# Designing a nanobody against a VOC domain-containing protein

The target was a protein containing a VOC (vicinal oxygen chelate) domain, and the binder was a 116-residue nanobody.

Target sequence: MPATGAVRQVALSAGRDLDATLVFWRDVLGMSIHARYDPPGIAFIMAGNVRLLFTDGIPAGTLYLDMSGLEAFYAEAKAAGIPFTAPPALVHRDTEGQFGPAGESEWMAFIKDPAGNTIGLVERRPPQEQ

Starting nanobody: EVQLQASGGGLVQAGGSLRLSCAASRSIANLLYIGWYRQAPGKQRELVASIRFNGKIKYPDSVKGRFAISRDNAENTVYLQMNSLKPEDTAVYYCNTITFDPGEFWGQGTQVTVSS

This is the structural model for those sequences.
């Protein structure tokens, strides 16, 4: 039986201001602009090996990104005026190692880009670290 | 790579109609974006119709209600139906496409001339 591989590409809303959206992903989230076509307002950004397609006609979506140093990022981004919909918080203690090393906890914060896409920032932490 | 061939231009009286065709060298069902643009002498190229992979269609106000974009996946061809033509619609018309593994490809232009 054929099997699917890793995620190749994810489509997200470009919003009404493609420049603002791309600046956010590049400068706040540290990602590389791979290609941009304007008009008609279509862009591709690399998140690791995954292409993010930004285009009109796609509803705002939700994407989760791994992040180390979540508390420091939150403090810096909040001071820079980046709107967070939720501050860093414990979401899950993975006692049995269901999603990674056993005993780690998952911490998340949530922000929105200018297009209204929600980005969950995810950090797994050792059991004794808060 | 996608090769595009635009055709169907010509001379037409004001109030008349023309249908432009843009034939693609491969399946159009898998293209992210297909657009029709026009450029009159001394002016910037402007979008006049577009269709995305999910079927979303857009027109600027200047042609809305008069122009219609459509596609025939079996013939790998995109059409621009132009009705109620005006002298200000006179331009070279171009089609282009954007692919999912990104690339942008343009067809050669076809001249549309609308006489009063």
């Amino acid at each position: 039986m054929p099997a699917t591989g890793a995620v190749r590409q994810v489509a997200l809303s470009a919003g009404r201001d493609l420049d603002a959206t791309l600046v956010f992903w590049r400068d706040v989230l540290g990602m590389s602009i791979h290609a941009r076509y304007d008009p008609p307002g279509i862009a591709f950004i690399m998140a690791g090996n995954v292409r993010l397609l930004f285009t009109d006609g796609i509803p705002a979506g939700t994407l989760y990104l791994d992040m180390s140093g979540l508390e420091a990022f939150y403090a810096e981004a909040k001071a820079a005026g980046i709107p967070f919909t939720a501050p860093p918080a414990l979401v899950h203690r993975d006692t049995e190692g269901q999603f990674g090393p056993a005993g780690e906890s998952e911490w998340m914060a949530f922000i929105k880009d200018p297009a209204g896409n929600t980005i969950g920032l995810v950090e797994r932490r050792p059991p004794q670290e808060q | 790579e996608v090769q595009l061939q635009a055709s169907g231009g010509g001379l037409v009286q004001a109030g008349g109609s023309l249908r432009l065709s843009c034939a693609a060298s491969r399946s159009i069902a898998n293209l992210l974006y297909i657009g029709w643009y026009r450029q009159a002498p001394g002016k910037q190229r402007e979008l006049v119709a577009s269709i995305r992979f999910n079927g979303k269609i857009k027109y600027p106000d200047s042609v809305k209600g008069r122009f219609a974009i459509s596609r025939d996946n079996a013939e790998n061809t995109v059409y621009l139906q132009m009705n109620s033509l005006k002298p200000e619609d006179t331009a070279v018309y171009y089609c282009n496409t954007i692919t999912f593994d990104p690339g942008e490809f343009w067809g050669q232009g076809t001249q549309v001339t609308v006489s009063s």

Residues are numbered sequentially along each chain, without an antibody numbering scheme. The target's site comprised Gln9, Tyr37, Ile42, Phe44, Arg51, Leu53 and Thr55 in strands, with Pro39, Pro40, Asp56, Gly57 and Ile58 in loops. Initially, the nanobody's CDR1 covered the hydrophobic residues around Ile42, CDR2 faced the Asp56 loop, and CDR3 ran past Tyr37 and Arg51.

All structures and outcomes here came from computation, and no affinity was measured. Each candidate was built from, and compared with, the running best, which began as the starting nanobody.

## 1. Thr99His + Glu104Gln

Thr99His + Glu104Gln was predicted to weaken binding. In CDR3, Thr99 had only grazed target Phe44, while Glu104 lay against target Tyr37. The substitutions added a ring and removed a negative charge, and the candidate could not be placed reliably on the target. The old contacts did not reveal which change mattered, and the pair was discarded.

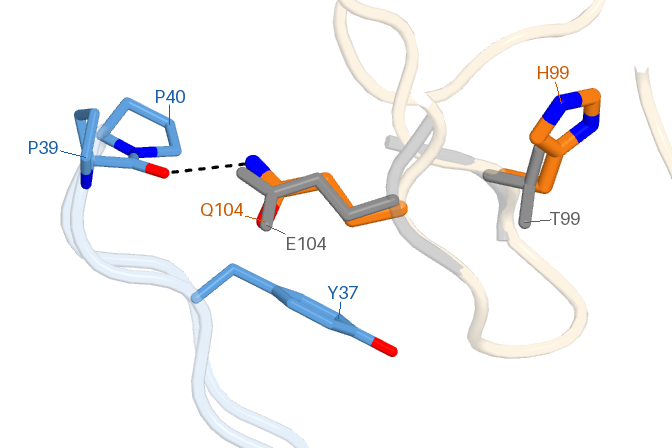
Thr99His and Glu104Gln with target Tyr37, Pro39 and Pro40; old side chains are gray, new ones orange and target residues blue. Here and below, any dashes link polar atoms that lie close in one sampled model; a bond that most other predictions lack is treated as absent in the text.

## 2. Leu32Tyr + Tyr33Arg

A large loss of binding was predicted for Leu32Tyr + Tyr33Arg. In CDR1, Leu32 had nestled against target Ile42, Phe44 and Leu53, and Tyr33 against target Pro40 and Ile42. No dependable binding arrangement remained. A larger ring and a charged side chain may both have suited this nonpolar patch poorly, and neither was kept.

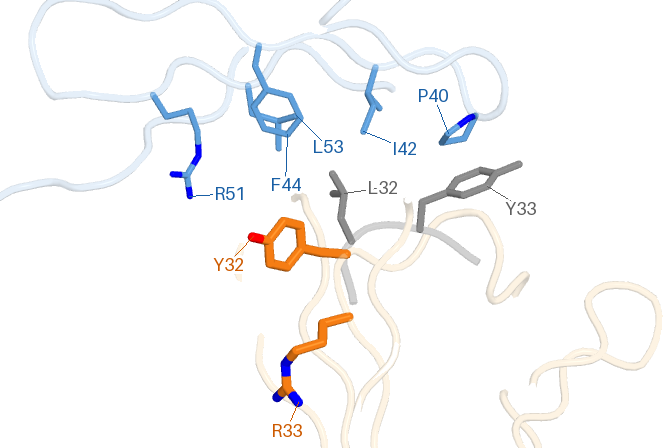
Leu32Tyr and Tyr33Arg with target Pro40, Ile42, Phe44, Arg51 and Leu53.

## 3. Asn54His + Gly103Asp

Asn54His + Gly103Asp was predicted to weaken binding sharply. Asn54 in CDR2 had hydrogen-bonded to the backbone of target Gly57, and the backbone of Gly103 in CDR3 to target Tyr37. Glycine permits conformations that other residues resist, so aspartate may have distorted the loop, although histidine could also have been responsible. The complex became uncertain, and the running best stood.

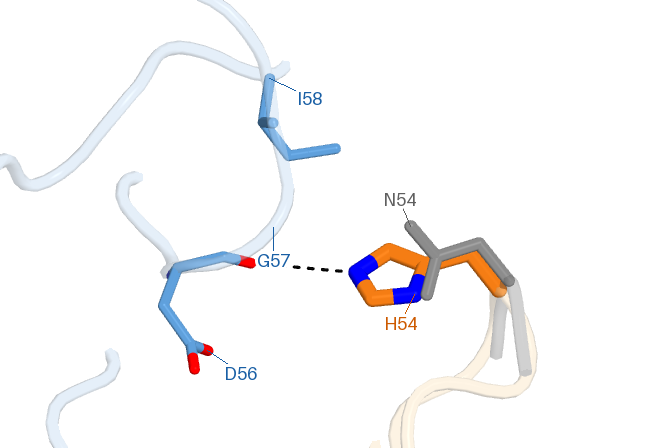
Asn54His with target Asp56, Gly57 and Ile58.

## 4. Tyr33Met + Lys56Gln

Predicted binding was essentially unchanged by Tyr33Met + Lys56Gln. Met33 preserved the contacts with target Pro40 and Ile42. In CDR2, Gln56 gave up lysine's salt bridge to target Asp56 and only brushed that loop. The nanobody also lost hydrogen bonds from Arg52 to target Thr55 and from Asn54 to target Gly57, while framework Leu47 reached target Pro40. These polar links therefore seemed dispensable, but the candidate offered no advantage and was not adopted.

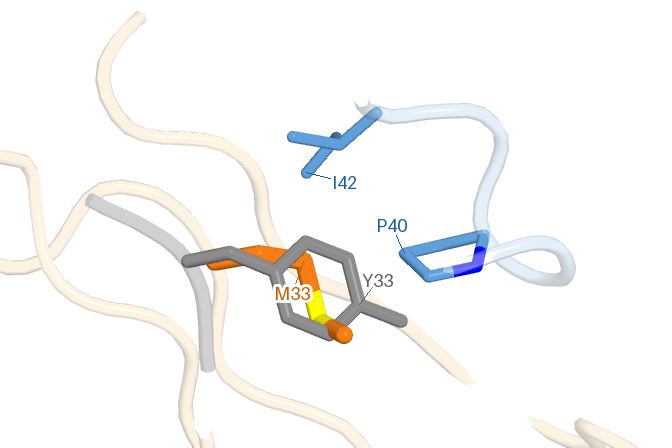
Tyr33Met with target Pro40 and Ile42.

## 5. Ile98Leu + Gly103Lys

Ile98Leu + Gly103Lys was predicted to bind far more weakly. Ile98 in CDR3 had rested against target Tyr37 and Pro40. Leucine is similarly hydrophobic but branches differently, while lysine again put a side chain on Gly103, which had bonded to target Tyr37. With no trustworthy complex to separate their effects, both substitutions were dropped.

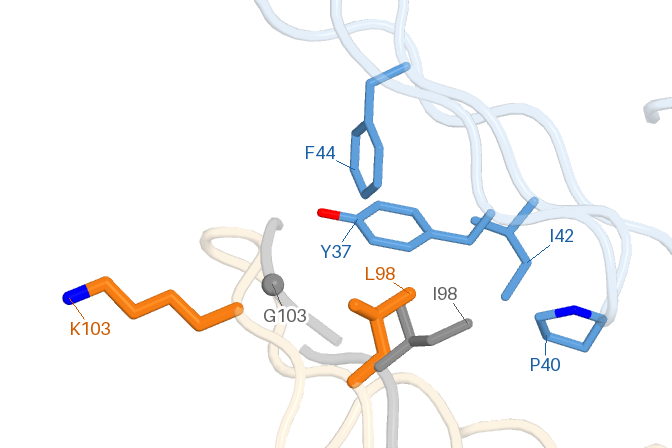
Ile98Leu and Gly103Lys with target Tyr37, Pro40, Ile42 and Phe44.

## 6. Leu32Ile + Phe100Leu

With Leu32Ile + Phe100Leu, predicted binding fell steeply. Both original residues had touched target Leu53, and the backbone of Phe100 in CDR3 had hydrogen-bonded to target Arg51. Although both replacements were hydrophobic, the nanobody found no well-defined position and was set aside. Shape may have mattered, since isoleucine branches closer to the backbone than leucine.

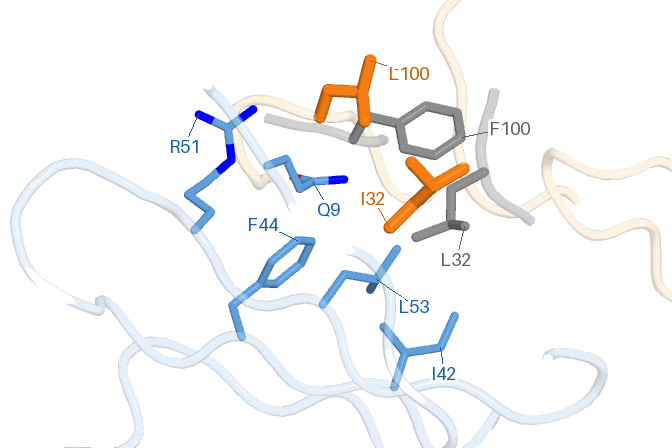
Leu32Ile and Phe100Leu with target Gln9, Ile42, Phe44, Arg51 and Leu53.

## 7. Phe53Tyr + Pro102Lys

Phe53Tyr + Pro102Lys was predicted to weaken binding greatly. Phe53 in CDR2 had leaned on target Ile58, and Pro102 in CDR3 on target His34, Ala35, Tyr37, Phe44 and Arg51. Lysine beside that arginine could have been repelled, though the new tyrosine hydroxyl could not be excluded as a cause. The placement was unreliable, and the pair was rejected.

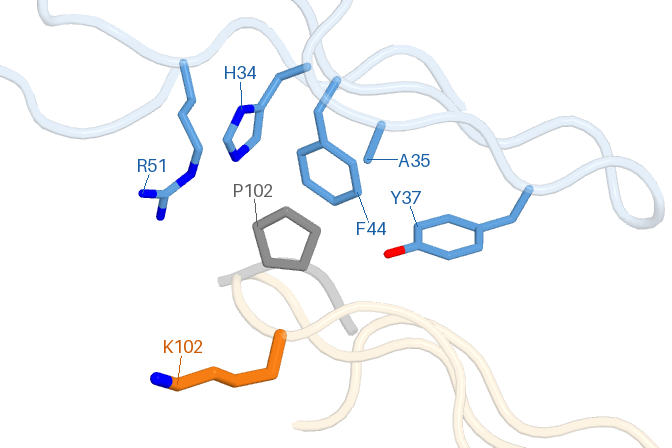
Pro102Lys, laid onto the earlier design's pose, with target His34, Ala35, Tyr37, Phe44 and Arg51.

## 8. Leu32Trp + Pro102Leu

The prediction for Leu32Trp + Pro102Leu was much weaker binding. Both original residues had bordered target Phe44, and no convincing complex formed with their larger replacements. Tryptophan may have crowded the space leucine had filled, or Leu102 may have altered the CDR3 conformation. The running best was retained.

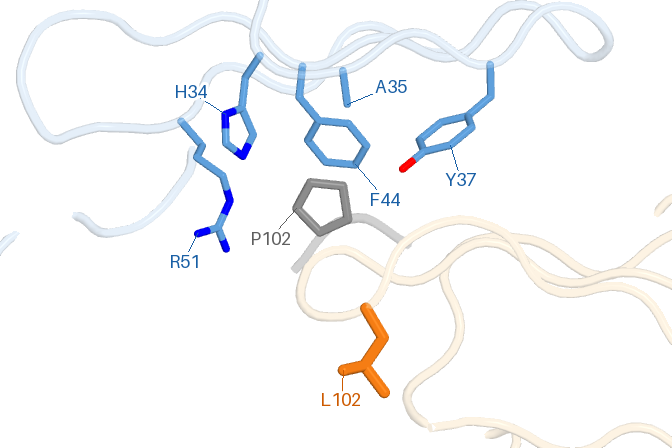
Pro102Leu, laid onto the earlier design's pose, with target His34, Ala35, Tyr37, Phe44 and Arg51.

## 9. Asp101Met + Gly103Arg

Asp101Met + Gly103Arg was predicted to weaken binding severely. Asp101 in CDR3 had made only slight contact with target Arg51, but the pair made this loop more positive near that arginine. Gly103 had now been replaced by acidic and basic residues, each time without a credible complex, suggesting a need for glycine's small size or flexibility. Neither substitution was carried forward.

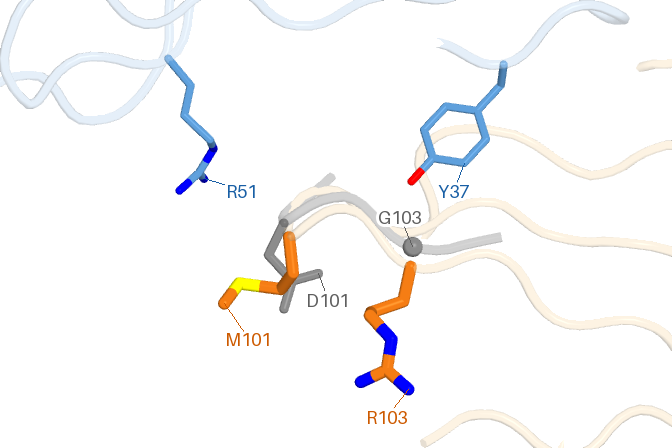
Asp101Met and Gly103Arg with target Tyr37 and Arg51.

## 10. Tyr33Phe + Asn54Ser

Tyr33Phe + Asn54Ser was predicted to strengthen binding. Phe33 still covered target Pro40 and Ile42, nonpolar partners that plausibly had little use for a hydroxyl. Ser54 lost the bond to target Gly57 and made no persistent contact. The nanobody's Arg52 also let go of target Thr55, Phe53 of target Ile58, and Gly103 of target Tyr37. The contacts thus did not explain the gain, but this candidate became the running best.

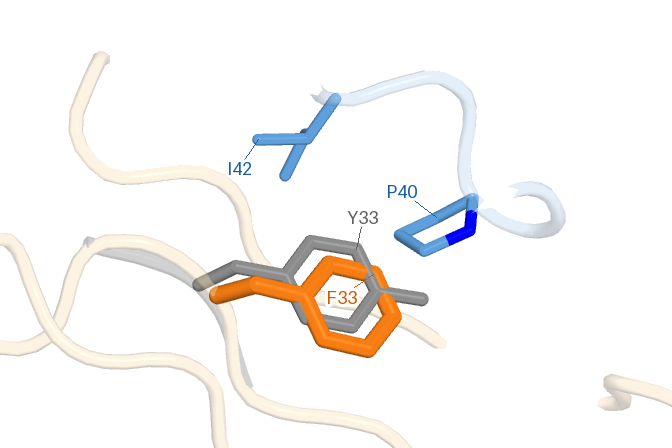
Tyr33Phe with target Pro40 and Ile42.

## 11. Lys56Ser + Pro102Gly

Stronger binding was predicted for Lys56Ser + Pro102Gly. Lys56 no longer had a steady partner, and serine found none either. Gly102 exchanged proline's contacts with target His34, Phe44 and Arg51 for a backbone hydrogen bond to target Tyr37, while the nanobody's Ile98 reached target Phe44. Unlike proline, glycine has a backbone NH, which, with its flexibility, may have helped CDR3 settle. Both substitutions entered the running best.

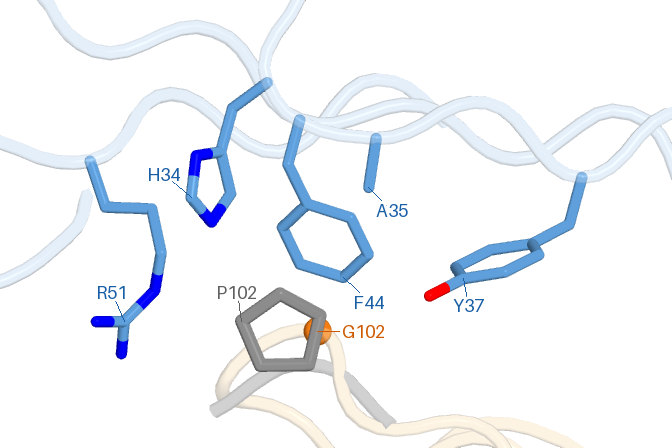
Pro102Gly with target His34, Ala35, Tyr37, Phe44 and Arg51.

## 12. Phe33Leu + Gly102Leu

Phe33Leu + Gly102Leu was predicted to weaken binding drastically. It removed the ring over target Pro40 and Ile42 and the glycine bonded to target Tyr37, leaving the complex poorly defined. Methionine had been tolerated at binder position 33, so lost aromaticity alone was an unlikely explanation. Leu102 had now featured in two such losses, and the pair was discarded.

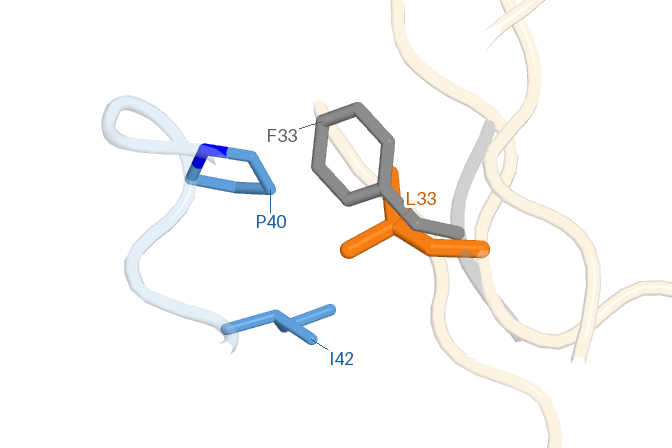
Phe33Leu with target Pro40 and Ile42.

## 13. Leu32Met + Phe33Ile

Leu32Met + Phe33Ile gave a large drop in predicted binding. Both CDR1 residues had contacted target Ile42, and their hydrophobic replacements yielded no reliable placement. Branched side chains at binder position 33 may have covered target Pro40 less well than a flat ring or flexible methionine. The running best was unchanged.

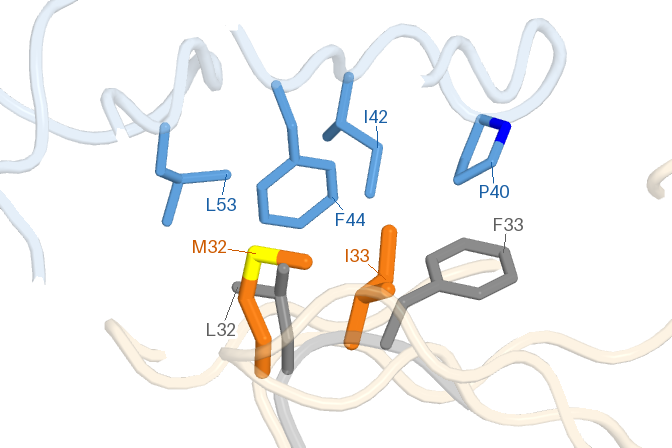
Leu32Met and Phe33Ile with target Pro40, Ile42, Phe44 and Leu53.

## 14. Arg52Phe + Phe100Gln

Arg52Phe + Phe100Gln was predicted to strengthen binding greatly. In CDR2, Arg52 had formed a hydrogen bond to the target's Pro40 backbone and a salt bridge to Asp56. Phe52 instead lay against target Pro40, Ile42 and Asp56. The nanobody's Ser54 now bonded to the Asp56 backbone and touched target Gly57, and Ser56 also bonded to Asp56. Gln100 kept the backbone bond that Phe100 had by then formed with target Gln9, but lost contact with target Leu53, and binder Ile98 left target Phe44.

Burying more nonpolar surface while serines satisfied the aspartate was a plausible explanation, although neither substitution was tested alone. The pair joined the running best.

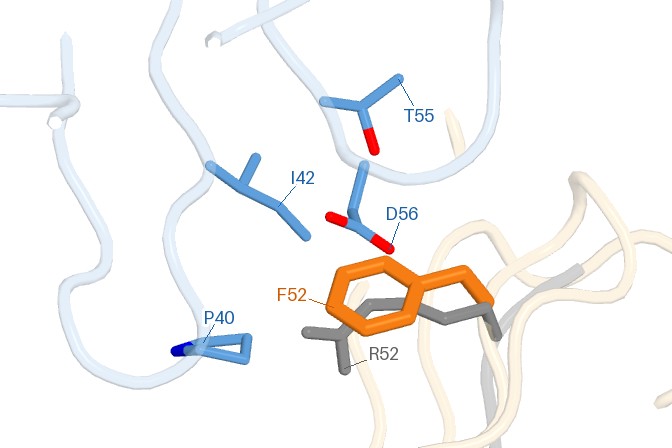
Arg52Phe with target Pro40, Ile42, Thr55 and Asp56.

## 15. Ser54Thr + Gly102Phe

Ser54Thr + Gly102Phe was predicted to weaken binding. Thr54 kept serine's contacts and added target Ile58. Phe102 preserved the backbone bond to target Tyr37 and lay against His34, Tyr37, Phe44 and Arg51 of the target. Binder Ser56 also pressed against target Asp56, and Gln100 gained a bond to target Gln9. A large residue evidently could fit at position 102, and the added contacts left the loss unexplained. The candidate was not kept.

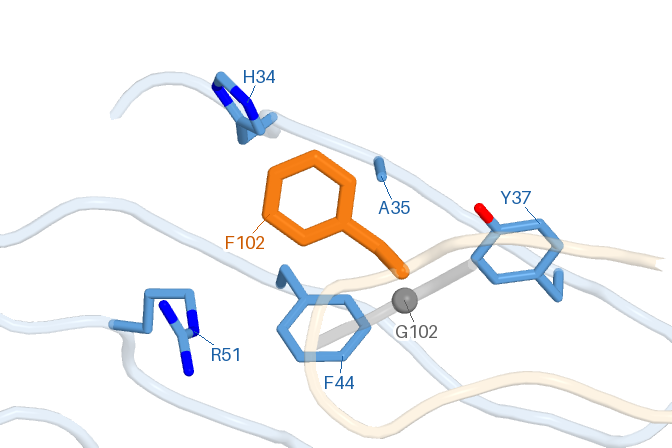
Gly102Phe with target His34, Ala35, Tyr37, Phe44 and Arg51.

## 16. Leu32Met + Ser54Thr

Predicted binding declined with Leu32Met + Ser54Thr. Met32 retained target Leu53 and reached target Thr55, but left Ile42 and Phe44. Thr54 reproduced serine's contacts, and binder Ser56 again pressed against target Asp56. Poorer coverage of the hydrophobic patch was a likely cause, though threonine had now appeared in two weaker candidates. Neither substitution was adopted.

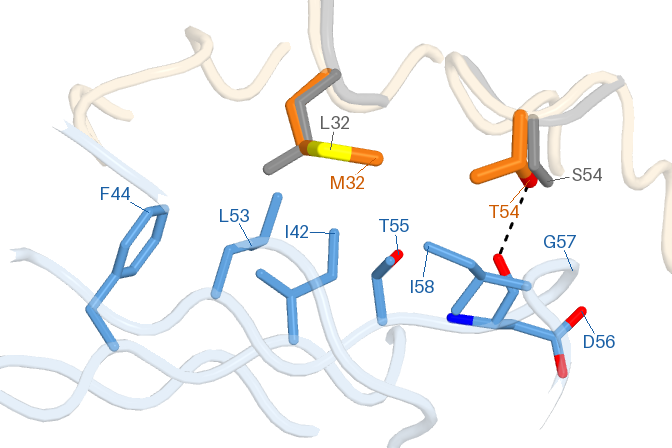
Leu32Met and Ser54Thr with target Ile42, Phe44, Leu53, Thr55, Asp56, Gly57 and Ile58.

## The best design and what the target favored

Candidate 14 was the overall best, carrying Tyr33Phe + Arg52Phe + Asn54Ser + Lys56Ser + Phe100Gln + Pro102Gly. Its interface was modelled with confidence, and it was predicted to bind far more strongly than the starting nanobody.

Final nanobody: EVQLQASGGGLVQAGGSLRLSCAASRSIANLLFIGWYRQAPGKQRELVASIFFSGSIKYPDSVKGRFAISRDNAENTVYLQMNSLKPEDTAVYYCNTITQDGGEFWGQGTQVTVSS

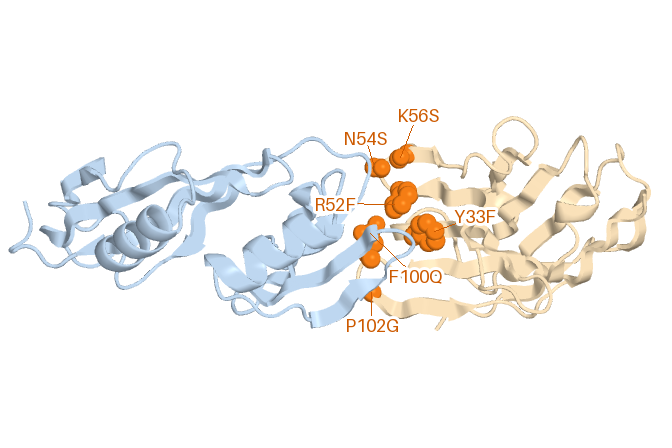
The whole final complex, with the target pale blue, the binder pale orange and side chains that differ from the start as orange spheres.

The predictions favored a well-fitted hydrophobic core. The binder's Leu32 covered target Ile42, Phe44 and Leu53, while Phe33 and Phe52 shared target Pro40 and Ile42. Framework Leu47 met target Pro39 and Pro40, and binder Ile98 met target Tyr37 and Pro40.

At target Asp56, they favored small hydrogen-bonding serines at binder positions 54 and 56, with Lys58 supplying a salt bridge. In CDR3, they favored Gln100 and Gly102 making backbone bonds to target Gln9 and Tyr37, respectively, with Gly103 retained and Glu104 resting against Tyr37.

Because substitutions always came in pairs, the warnings were tentative. The predictions argued against replacing the binder's Leu32 or Gly103, and against arginine or branched aliphatic residues at 33, histidine or threonine at 54, and lysine, leucine or phenylalanine at 102. Neither added hydrophobicity nor additional contacts guaranteed stronger predicted binding.